# Antibody Fv variants against a DUF4911 domain-containing protein

The target was a DUF4911 domain-containing protein from Geobacteraceae.

Target sequence: MYLTVTRYFRVSRREMVYLKFITEAYEGLLTVSTVDKTGGVVRISYPACSRQDADDLLRALAGEISLVETEPPPARANPIASSDSTMSPS

Starting Fv, numbered sequentially along each chain: VH: EVQLVESGGGLVQPGRSLRLSCTASGFTFSSYWMSWVRQAPGKGLEWVAEITKRVLLYHTEYAESVKGRFTISRDDSKSIVYLQMNSLRTEDTALYYCTRIDKFEIPSLGGSAYYMDVWGKGTTVTVSS VL: DIQMTQSPSSVSASVGDRVTITCRASQSVEIFLNWYQQKPGKAPKLLIYAASSLQSGVPSRFSGSGSGTDFTLTISSLQPEDFASYFCQQGYDLSWTFGGGTKVEME

Modelled complex:
């Protein structure tokens, strides 16, 4: 069983470019996914066995770009197998 | 005390190359991002390029007008930032300023303000036949 | 690129006058707007960053305001050393852009 560490950060639009560049350079260490494009919230995931290296990188990055750790976003209000295919006006 | 001194400007023919240098003193050079800004004679200011620092793997960005022709680089052991300018055109004629980039963190907005707080006196590049 | 439009392009003023320079962005730059002063034959000098924050050593007669698309630099009482060109610059996106400049001249 592999445990995954998942952390959430607010990152500005400009600084997202630097974050993305770094994650590409450290291929396989951590995964960055956008979970709120408008609010600038990203999810960063890495295996627990890589925790020390990933945390060290994030700490070094937080000294340079504004990475504000935040709570996970609330679970999306998504009905199971939505029965209303026409609820788009919301 | 804090100083940026550019050098390497001159007169060159179109299509040729030139390398500018900027020597920094009076501050911890490796702790700051650097950039180049140019000013054509009688014209306004145009940002050219930026380079970050080691923790960001020296990420670079370029103005569209110079992308693919210019390369910014730095040598932290010598406190020098460079601008390699290839395939020069007459419209590249300008006074080239080296600048230091500083930042102000705004955690409530999830970002930082970036600005050029130190400027050199510039070095003149003239591209002419 | 985000277009930065300054107005006026020049202003003639006397010592003691209140001078207002405006800068408009083609899209919101939030507060990521800087102001620089350039005297003839000299390098630009930072005056204001983040729309309204005064750089160290800049006299308090300079102030900045605005957010989004509309920004103002104000010199409350013009001094002889303030005759210069002034440039706004957005730092919102990766491709930084400057306004065309405003020249403040002695009347």
């Amino acid at each position: 069983m592999y445990l995954t560490v998942t952390r959430y950060f607010r990152v500005s639009r400009r600084e997202m470019v630097y974050l993305k560049f770094i994650t590409e350079a450290y291929e396989g260490l951590l995964t960055v996914s956008t979970v709120d494009k408008t609010g600038g919230v990203v999810r960063i995931s890495y295996p627990a066995c890589s925790r020390q290296d990933a945390d060290d990188l994030l700490r070094a990055l937080a000294g340079e770009i504004s990475l504000v750790e935040t709570e996970p976003p609330p679970a999306r209000a998504n009905p199971i197998a939505s029965s209303d295919s026409t609820m788009s006006p919301s | 005390e804090v100083q940026l001194v550019e050098s390497g400007g001159g007169l060159v023919q179109p299509g040729r190359s030139l390398r500018l240098s900027c020597t920094a003193s009076g501050f911890t050079f490796s702790s700051y991002w650097m950039s180049w800004v140019r000013q054509a004679p009688g014209k306004g200011l145009e940002w050219v390029a930026e380079i970050t620092k080691r923790v960001l793997l020296y990420h670079t960005e370029y103005a569209e007008s110079v992308k693919g022709r210019f390369t910014i680089s730095r040598d932290d052991s010598k406190s020098i930032v460079y601008l390699q300018m290839n395939s020069l055109r007459t419209e590249d004629t300008a006074l080239y300023y080296c600048t230091r980039i500083d930042k102000f963190e705004i955690p409530s907005l999830g970002g930082s303000a970036y600005y050029m707080d130190v400027w050199g006196k510039g070095t003149t590049v003239t591209v002419s036949s | 690129d985000i277009q930065m439009t300054q107005s006026p392009s020049s202003v003639s003023a006397s010592v003691g006058d209140r001078v207002t320079i405006t800068c408009r962005a083609s899209q919101s730059v939030e507060i990521f707007l800087n102001w620089y002063q350039q005297k003839p034959g000299k390098a630009p000098k930072l005056l204001i960053y983040a729309a309204s924050s005064l750089q160290s050593g800049v006299p308090s007669r300079f102030s900045g305001s605005g957010s989004g698309t509309d920004f103002t630099l104000t010199i409350s009482s013009l001094q002889p050393e303030d005759f210069a060109s002034y440039f706004c610059q957005q730092g919102y996106d990766l491709s930084w852009t400057f306004g065309g400049g405003t020249k403040v001249e002695m009347e």

All structures and binding outcomes reported here were computed, and none was measured.

Step 1. With heavy-chain L57E, predicted affinity fell relative to the starting design, which remained the current lead. The leucine, in CDR-H2, had rested against target I22. Glutamate kept that contact and added a hydrogen bond to target Y26, but the bond may not have repaid the cost of placing a charge beside a hydrophobic helix surface.

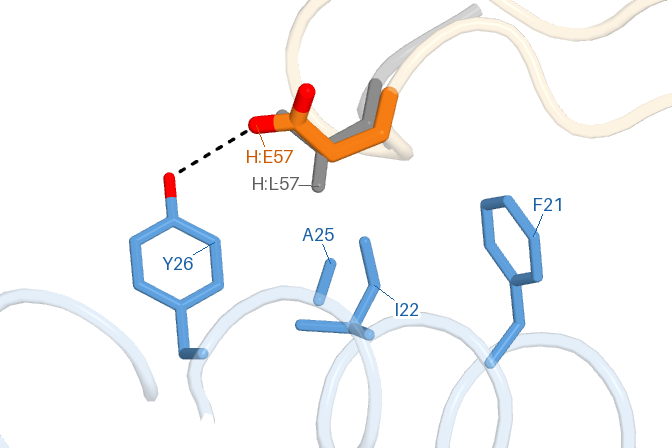
Heavy-chain L57E, with the old side chain in gray, the new one in orange, and target F21, I22, A25 and Y26 in blue. The close-ups each come from a single predicted structure, whose polar contacts are dashed; the description keeps to bonds found in a majority of the models.

Step 2. Heavy-chain G111E left predicted affinity essentially unchanged and was not kept. This CDR-H3 glycine had only grazed target S12, E15 and S66. Glutamate lay against S12 but formed no salt bridge, so its charge appeared to add little.

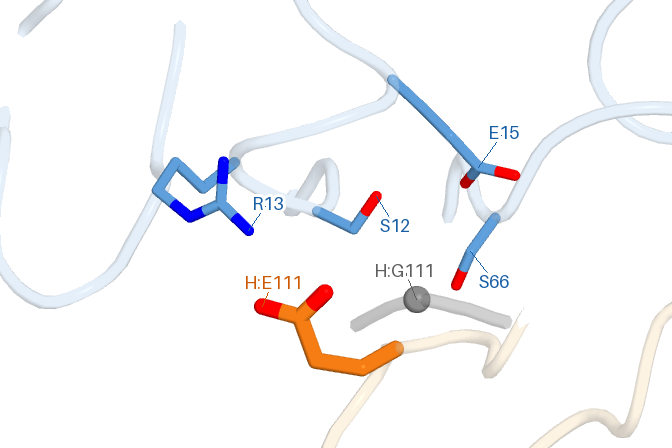
Heavy-chain G111E near target S12, R13, E15 and S66.

Step 3. Light-chain L94V raised predicted affinity, and the variant became the current lead. Both leucine and valine at this CDR-L3 position contacted target R14 and V17. Elsewhere, the backbones of heavy-chain S112 and light-chain G91 gained hydrogen bonds to target E15 and R14, respectively, while heavy-chain L56 lost contact with target I65. The shorter side chain may have let the loops settle more favorably against the helix.

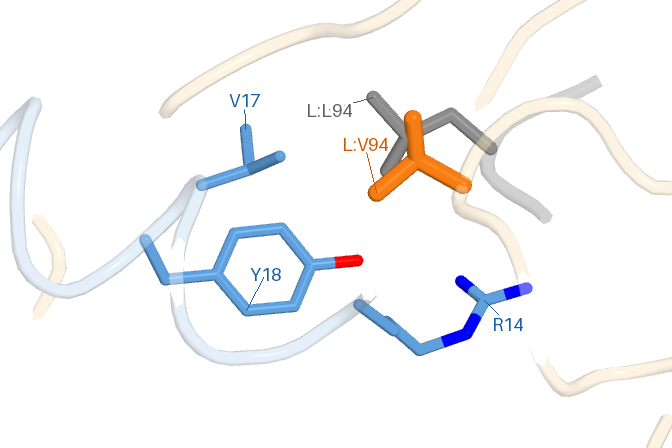
Light-chain L94V with target R14, V17 and Y18.

Step 4. The predicted effect of heavy-chain G110S + S112K was neutral, and the current lead was retained. In CDR-H3, serine 110 preserved the backbone hydrogen bond with target S12 and also touched target R10. Lysine 112 exchanged hydrogen bonding to target E15 for contact with target E64, I65 and S66, and heavy-chain E105 no longer lay against S66. These gains and losses may have cancelled.

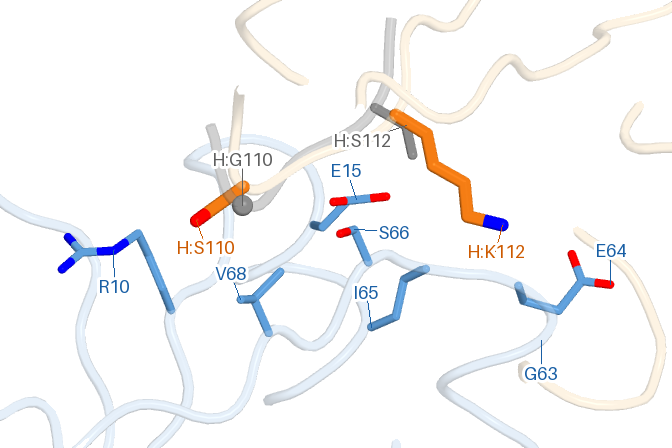
Heavy-chain G110S + S112K among target residues including R10, E15, E64, I65 and S66.

Step 5. Heavy-chain W33F + K53T was expected to give a stronger binder, and both edits entered the current lead. In CDR-H1, phenylalanine kept the tryptophan's contacts with target Y18 and E64 but lacked its hydrogen bond to E64. In CDR-H2, threonine replaced the lysine's salt bridge to E64 with a hydrogen bond. Heavy-chain Y114 also gained contact with Y18. Smaller residues may have fitted better here, although neither edit could be credited alone.

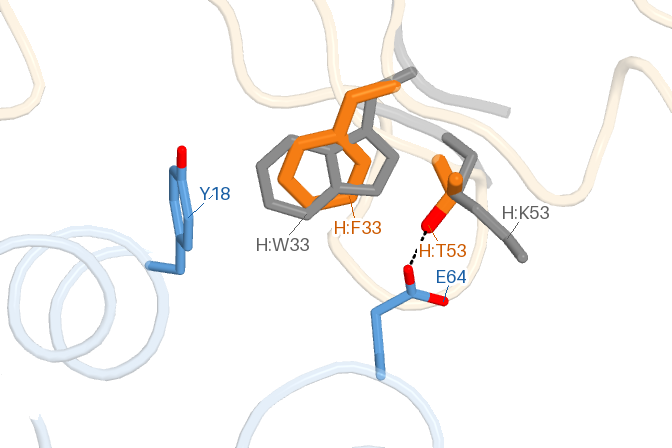
Heavy-chain W33F + K53T beside target Y18 and E64.

Step 6. Heavy-chain L56I made no appreciable difference to predicted affinity and was set aside. The CDR-H2 leucine had contacted target Y18, I22, E64 and I65, and isoleucine reached all but I65. A hydrophobic residue of equal size apparently served about as well despite its different branching.

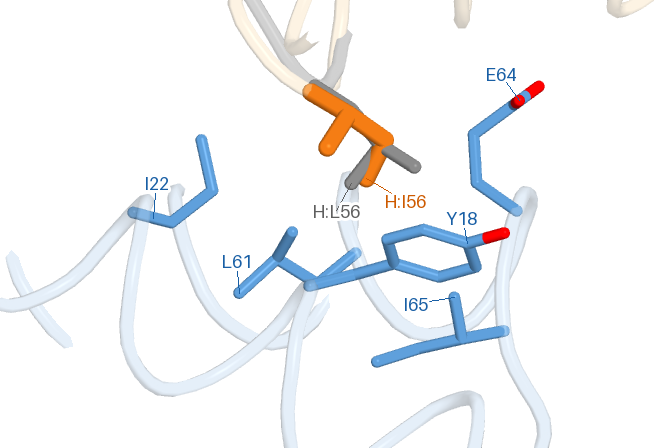
Heavy-chain L56I with target Y18, I22, L61, E64 and I65.

Step 7. With heavy-chain H59Y + Y114W, predicted affinity held level, so neither edit was carried forward. Tyrosine 59, in CDR-H2, added target V17 to the histidine's contacts with Y18 and F21. Tryptophan 114, in CDR-H3, still lay against target R14 and hydrogen-bonded to E15, but touched I65 in place of Y18. Target E64 lost its contact with heavy-chain F33 and its salt bridge with heavy-chain K103, and light-chain G91 lost its bond to R14. The larger rings seemed to redistribute contacts without net benefit.

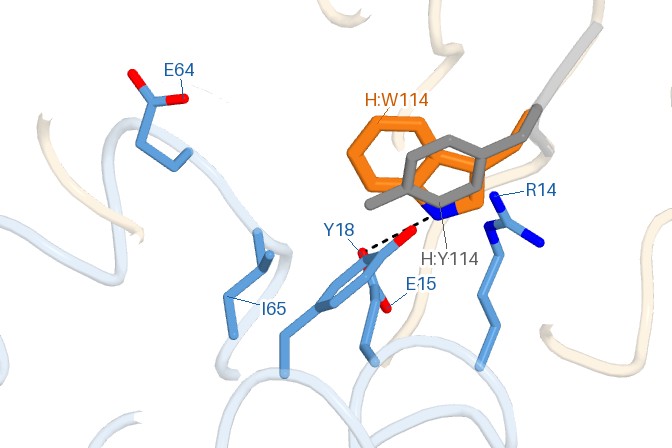
Heavy-chain Y114W with target R14, E15, Y18, E64 and I65.

Step 8. Heavy-chain K103F + light-chain Y92D had a negative predicted effect, and the current lead stood. In CDR-H3, phenylalanine still touched target E64 but could form neither the lysine's salt bridge nor its hydrogen bond to the E64 backbone. In CDR-L3, aspartate gained a salt bridge with target R13 and a backbone hydrogen bond with R14, and other contacts shifted in both chains. Losing the lysine was a plausible cause, but the pairing left this unresolved.

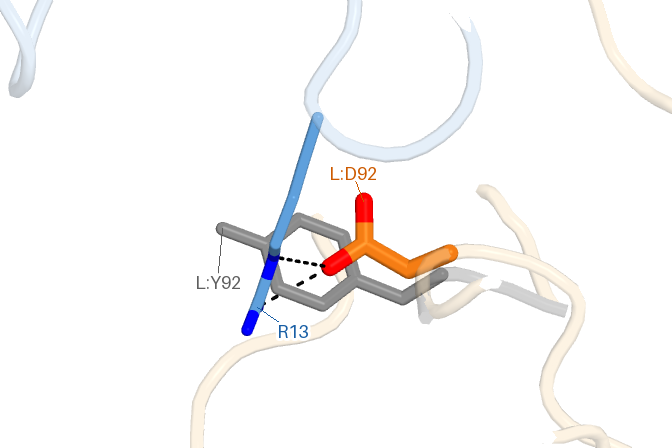
Light-chain Y92D beside target R13.

Step 9. Predicted affinity fell sharply with heavy-chain K103G, which was discarded. Glycine made no persistent contact with the target, so the salt bridge and hydrogen bond to target E64 disappeared. Heavy-chain F33 also lost contact with E64, as did heavy-chain Y114 and light-chain V94 with target Y18. This suggested that the lysine both anchored E64 and supported the packing around it.

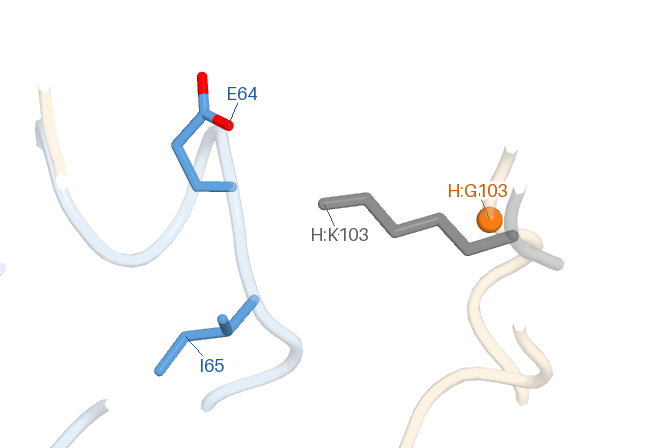
Heavy-chain K103G near target E64 and I65.

Step 10. Heavy-chain Y114G was expected to give a much weaker binder and was not adopted. The tyrosine had lain against target R14, E15 and Y18 and hydrogen-bonded to E15, and glycine replaced none of this. Other losses included the salt bridge from heavy-chain K103 to target E64 and the hydrogen bond from heavy-chain E105 to target S66. Together with the tolerance of tryptophan in step 7, this pointed to a need for a large ring able to donate a hydrogen bond.

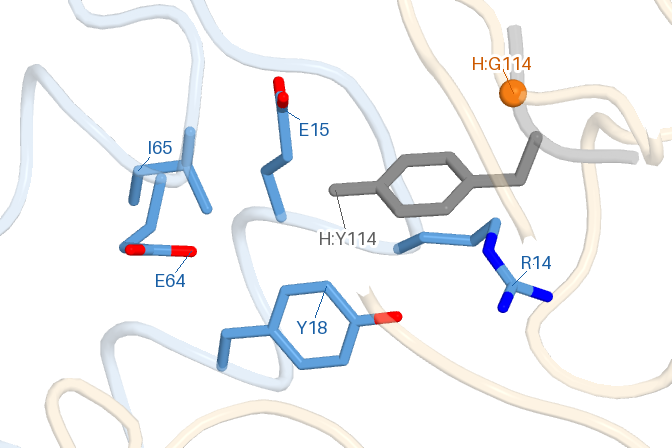
Heavy-chain Y114G with target R14, E15, Y18, E64 and I65.

Step 11. The predicted effect of light-chain Y92S was positive, and the edit joined the current lead. Where tyrosine had simply rested against target R13, serine hydrogen-bonded to it and made a backbone hydrogen bond with target R14. Neighboring light-chain D93 lost a salt bridge to R13. A small polar group may have suited this arginine better than a bulky ring did.

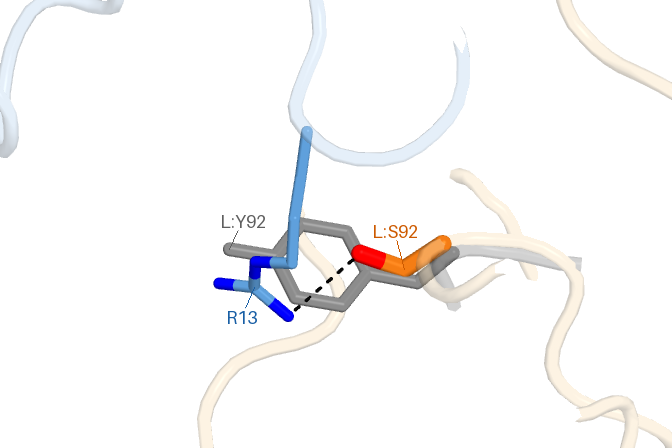
Light-chain Y92S beside target R13.

Step 12. Heavy-chain K103Y was expected to hurt binding severely, leaving the current lead in place. Tyrosine only brushed target G63 and made none of the lysine's bonds to E64. Heavy-chain T53 no longer lay against E64, and heavy-chain E105 lost its hold on target S66. As both glycine and tyrosine had fared poorly, the position probably required the lysine's positive charge and flexible reach.

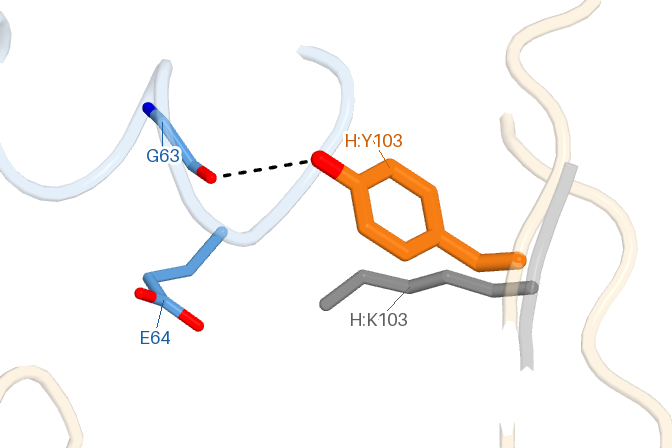
Heavy-chain K103Y near target G63 and E64.

Step 13. Heavy-chain L56V + light-chain S28A lowered predicted affinity, and both edits were dropped. Valine retained contact with target Y18, I22 and E64 but not I65, while alanine in CDR-L1 kept the backbone hydrogen bond to target R13. Isoleucine had lost I65 without penalty in step 6, so that contact alone did not explain the result. Valine's smaller hydrophobic surface may have mattered, though a contribution from the light-chain edit could not be excluded.

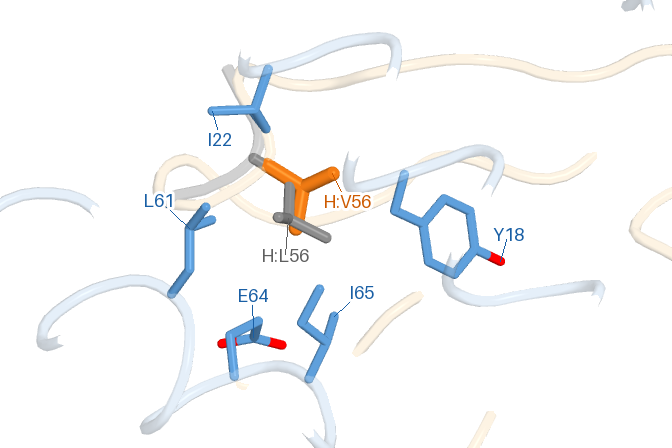
Heavy-chain L56V with target Y18, I22, L61, E64 and I65.

Step 14. The variant carrying heavy-chain V55A + light-chain S92Y was expected to be a weaker binder and did not replace the current lead. Alanine in CDR-H2 still touched target E64, although heavy-chain T53 lost its packing there. The restored tyrosine kept the backbone bond with target R14 but gave up the serine's hydrogen bond to R13, while light-chain D93 regained its salt bridge. Reversal of step 11 could account for the decline, leaving the effect of V55A uncertain.

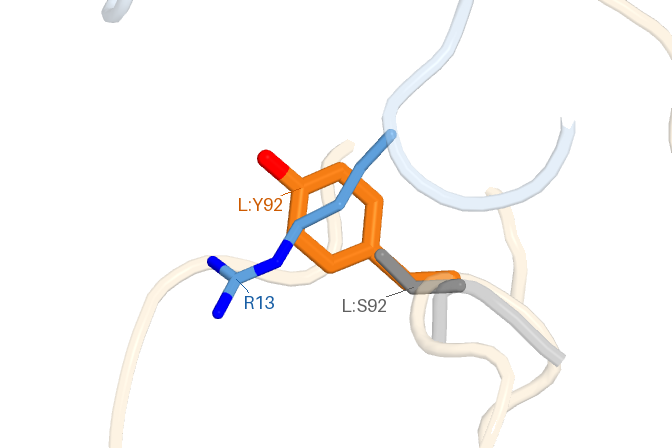
Light-chain S92Y beside target R13.

Step 15. Heavy-chain S31T was expected neither to help nor to hurt, and it was not kept. Both serine and threonine at this CDR-H1 position made only glancing contact with target E64, so the added methyl group presumably had little to engage.

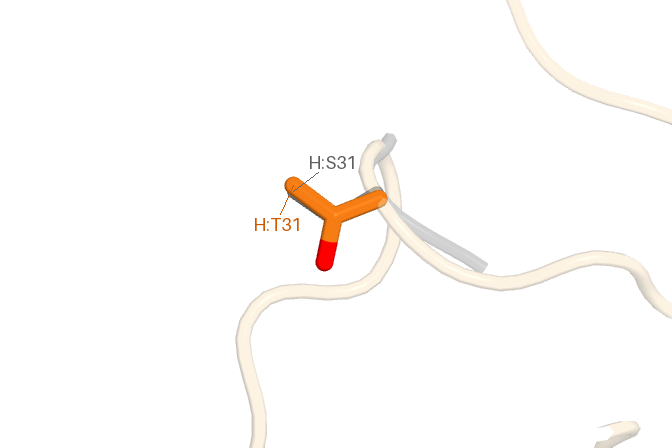
Heavy-chain S31T, with no target residue close enough to be drawn.

Step 16. After light-chain D93E, predicted affinity was about the same, and the current lead was unchanged. Glutamate preserved this CDR-L3 position's backbone hydrogen bond to target R14 and reached R13 to form a salt bridge. The new charge pair may have gained no more than it cost to shed water and order two flexible side chains.

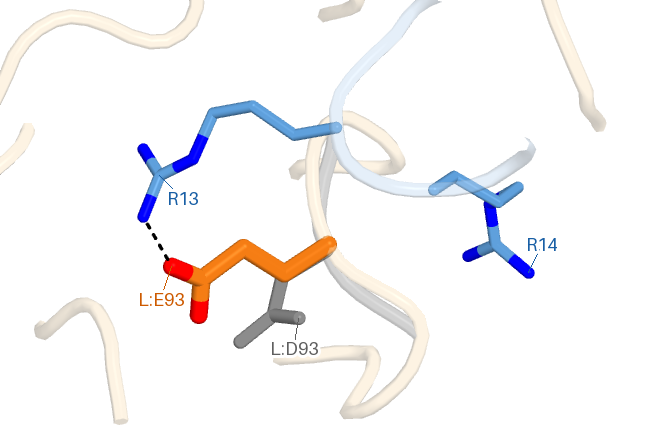
Light-chain D93E with target R13 and R14.

Step 17. Light-chain V94H had a neutral predicted effect and was not carried forward. Valine had contacted target R14, V17 and Y18, whereas histidine met only V17. Light-chain S95 gained a backbone hydrogen bond to R14 and heavy-chain V55 reached target A60, while heavy-chain G111 lost its backbone bond to target S66. The rearrangement may have offset the lost packing.

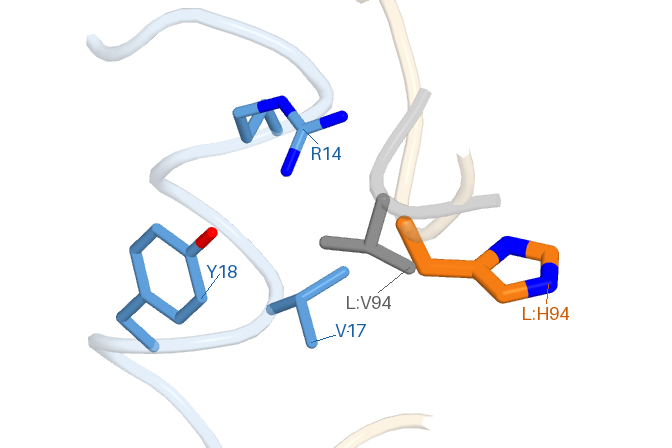
Light-chain V94H with target R14, V17 and Y18.

The best design overall was the one obtained in step 11. It carried heavy-chain W33F + K53T and light-chain Y92S + L94V. Its predicted affinity was far above that of the starting design, and its interface was modelled with confidence.

Final Fv: VH: EVQLVESGGGLVQPGRSLRLSCTASGFTFSSYFMSWVRQAPGKGLEWVAEITTRVLLYHTEYAESVKGRFTISRDDSKSIVYLQMNSLRTEDTALYYCTRIDKFEIPSLGGSAYYMDVWGKGTTVTVSS VL: DIQMTQSPSSVSASVGDRVTITCRASQSVEIFLNWYQQKPGKAPKLLIYAASSLQSGVPSRFSGSGSGTDFTLTISSLQPEDFASYFCQQGSDVSWTFGGGTKVEME

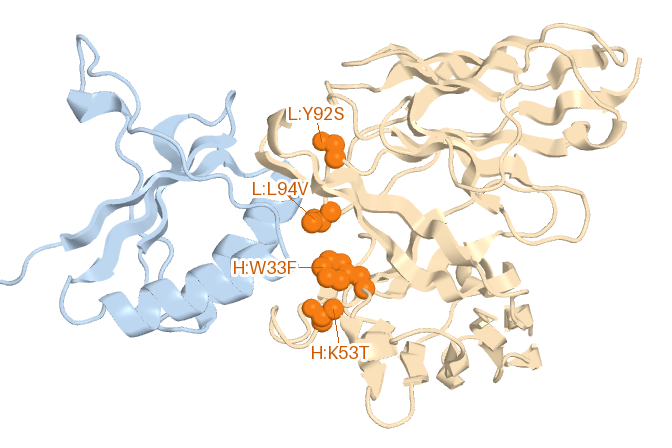
The whole final complex, with the target in pale blue, the binder in pale orange and the side chains that differ from the start as orange spheres.

Against this target, the predictions most clearly favored two CDR-H3 anchors. One was a lysine at heavy-chain 103, bonded to both the side chain and the backbone of target E64. The other was a large, hydrogen-bonding aromatic residue at heavy-chain 114, set against target R14 and E15. Along the helical surface at target Y18 and I22, they favored leucine-sized hydrophobic residues at heavy-chain 56 and 57. Phenylalanine at heavy-chain 33 and threonine at 53 were preferred as a pair beside target E64. Heavy-chain E50 and light-chain W96 engaged target R14 in both the starting and final models, but neither was varied.

In the light chain, the predictions favored a small, polar serine at 92 beside target R13. At 94, beside target V17, they preferred valine to leucine and also tolerated histidine. They argued against removing the charge at heavy-chain 103, removing the ring at 114, placing an acid at 57 and, less certainly, shortening the side chain at 56. An added hydrogen bond to target Y26 or salt bridge to target R13 was not enough by itself to raise predicted affinity.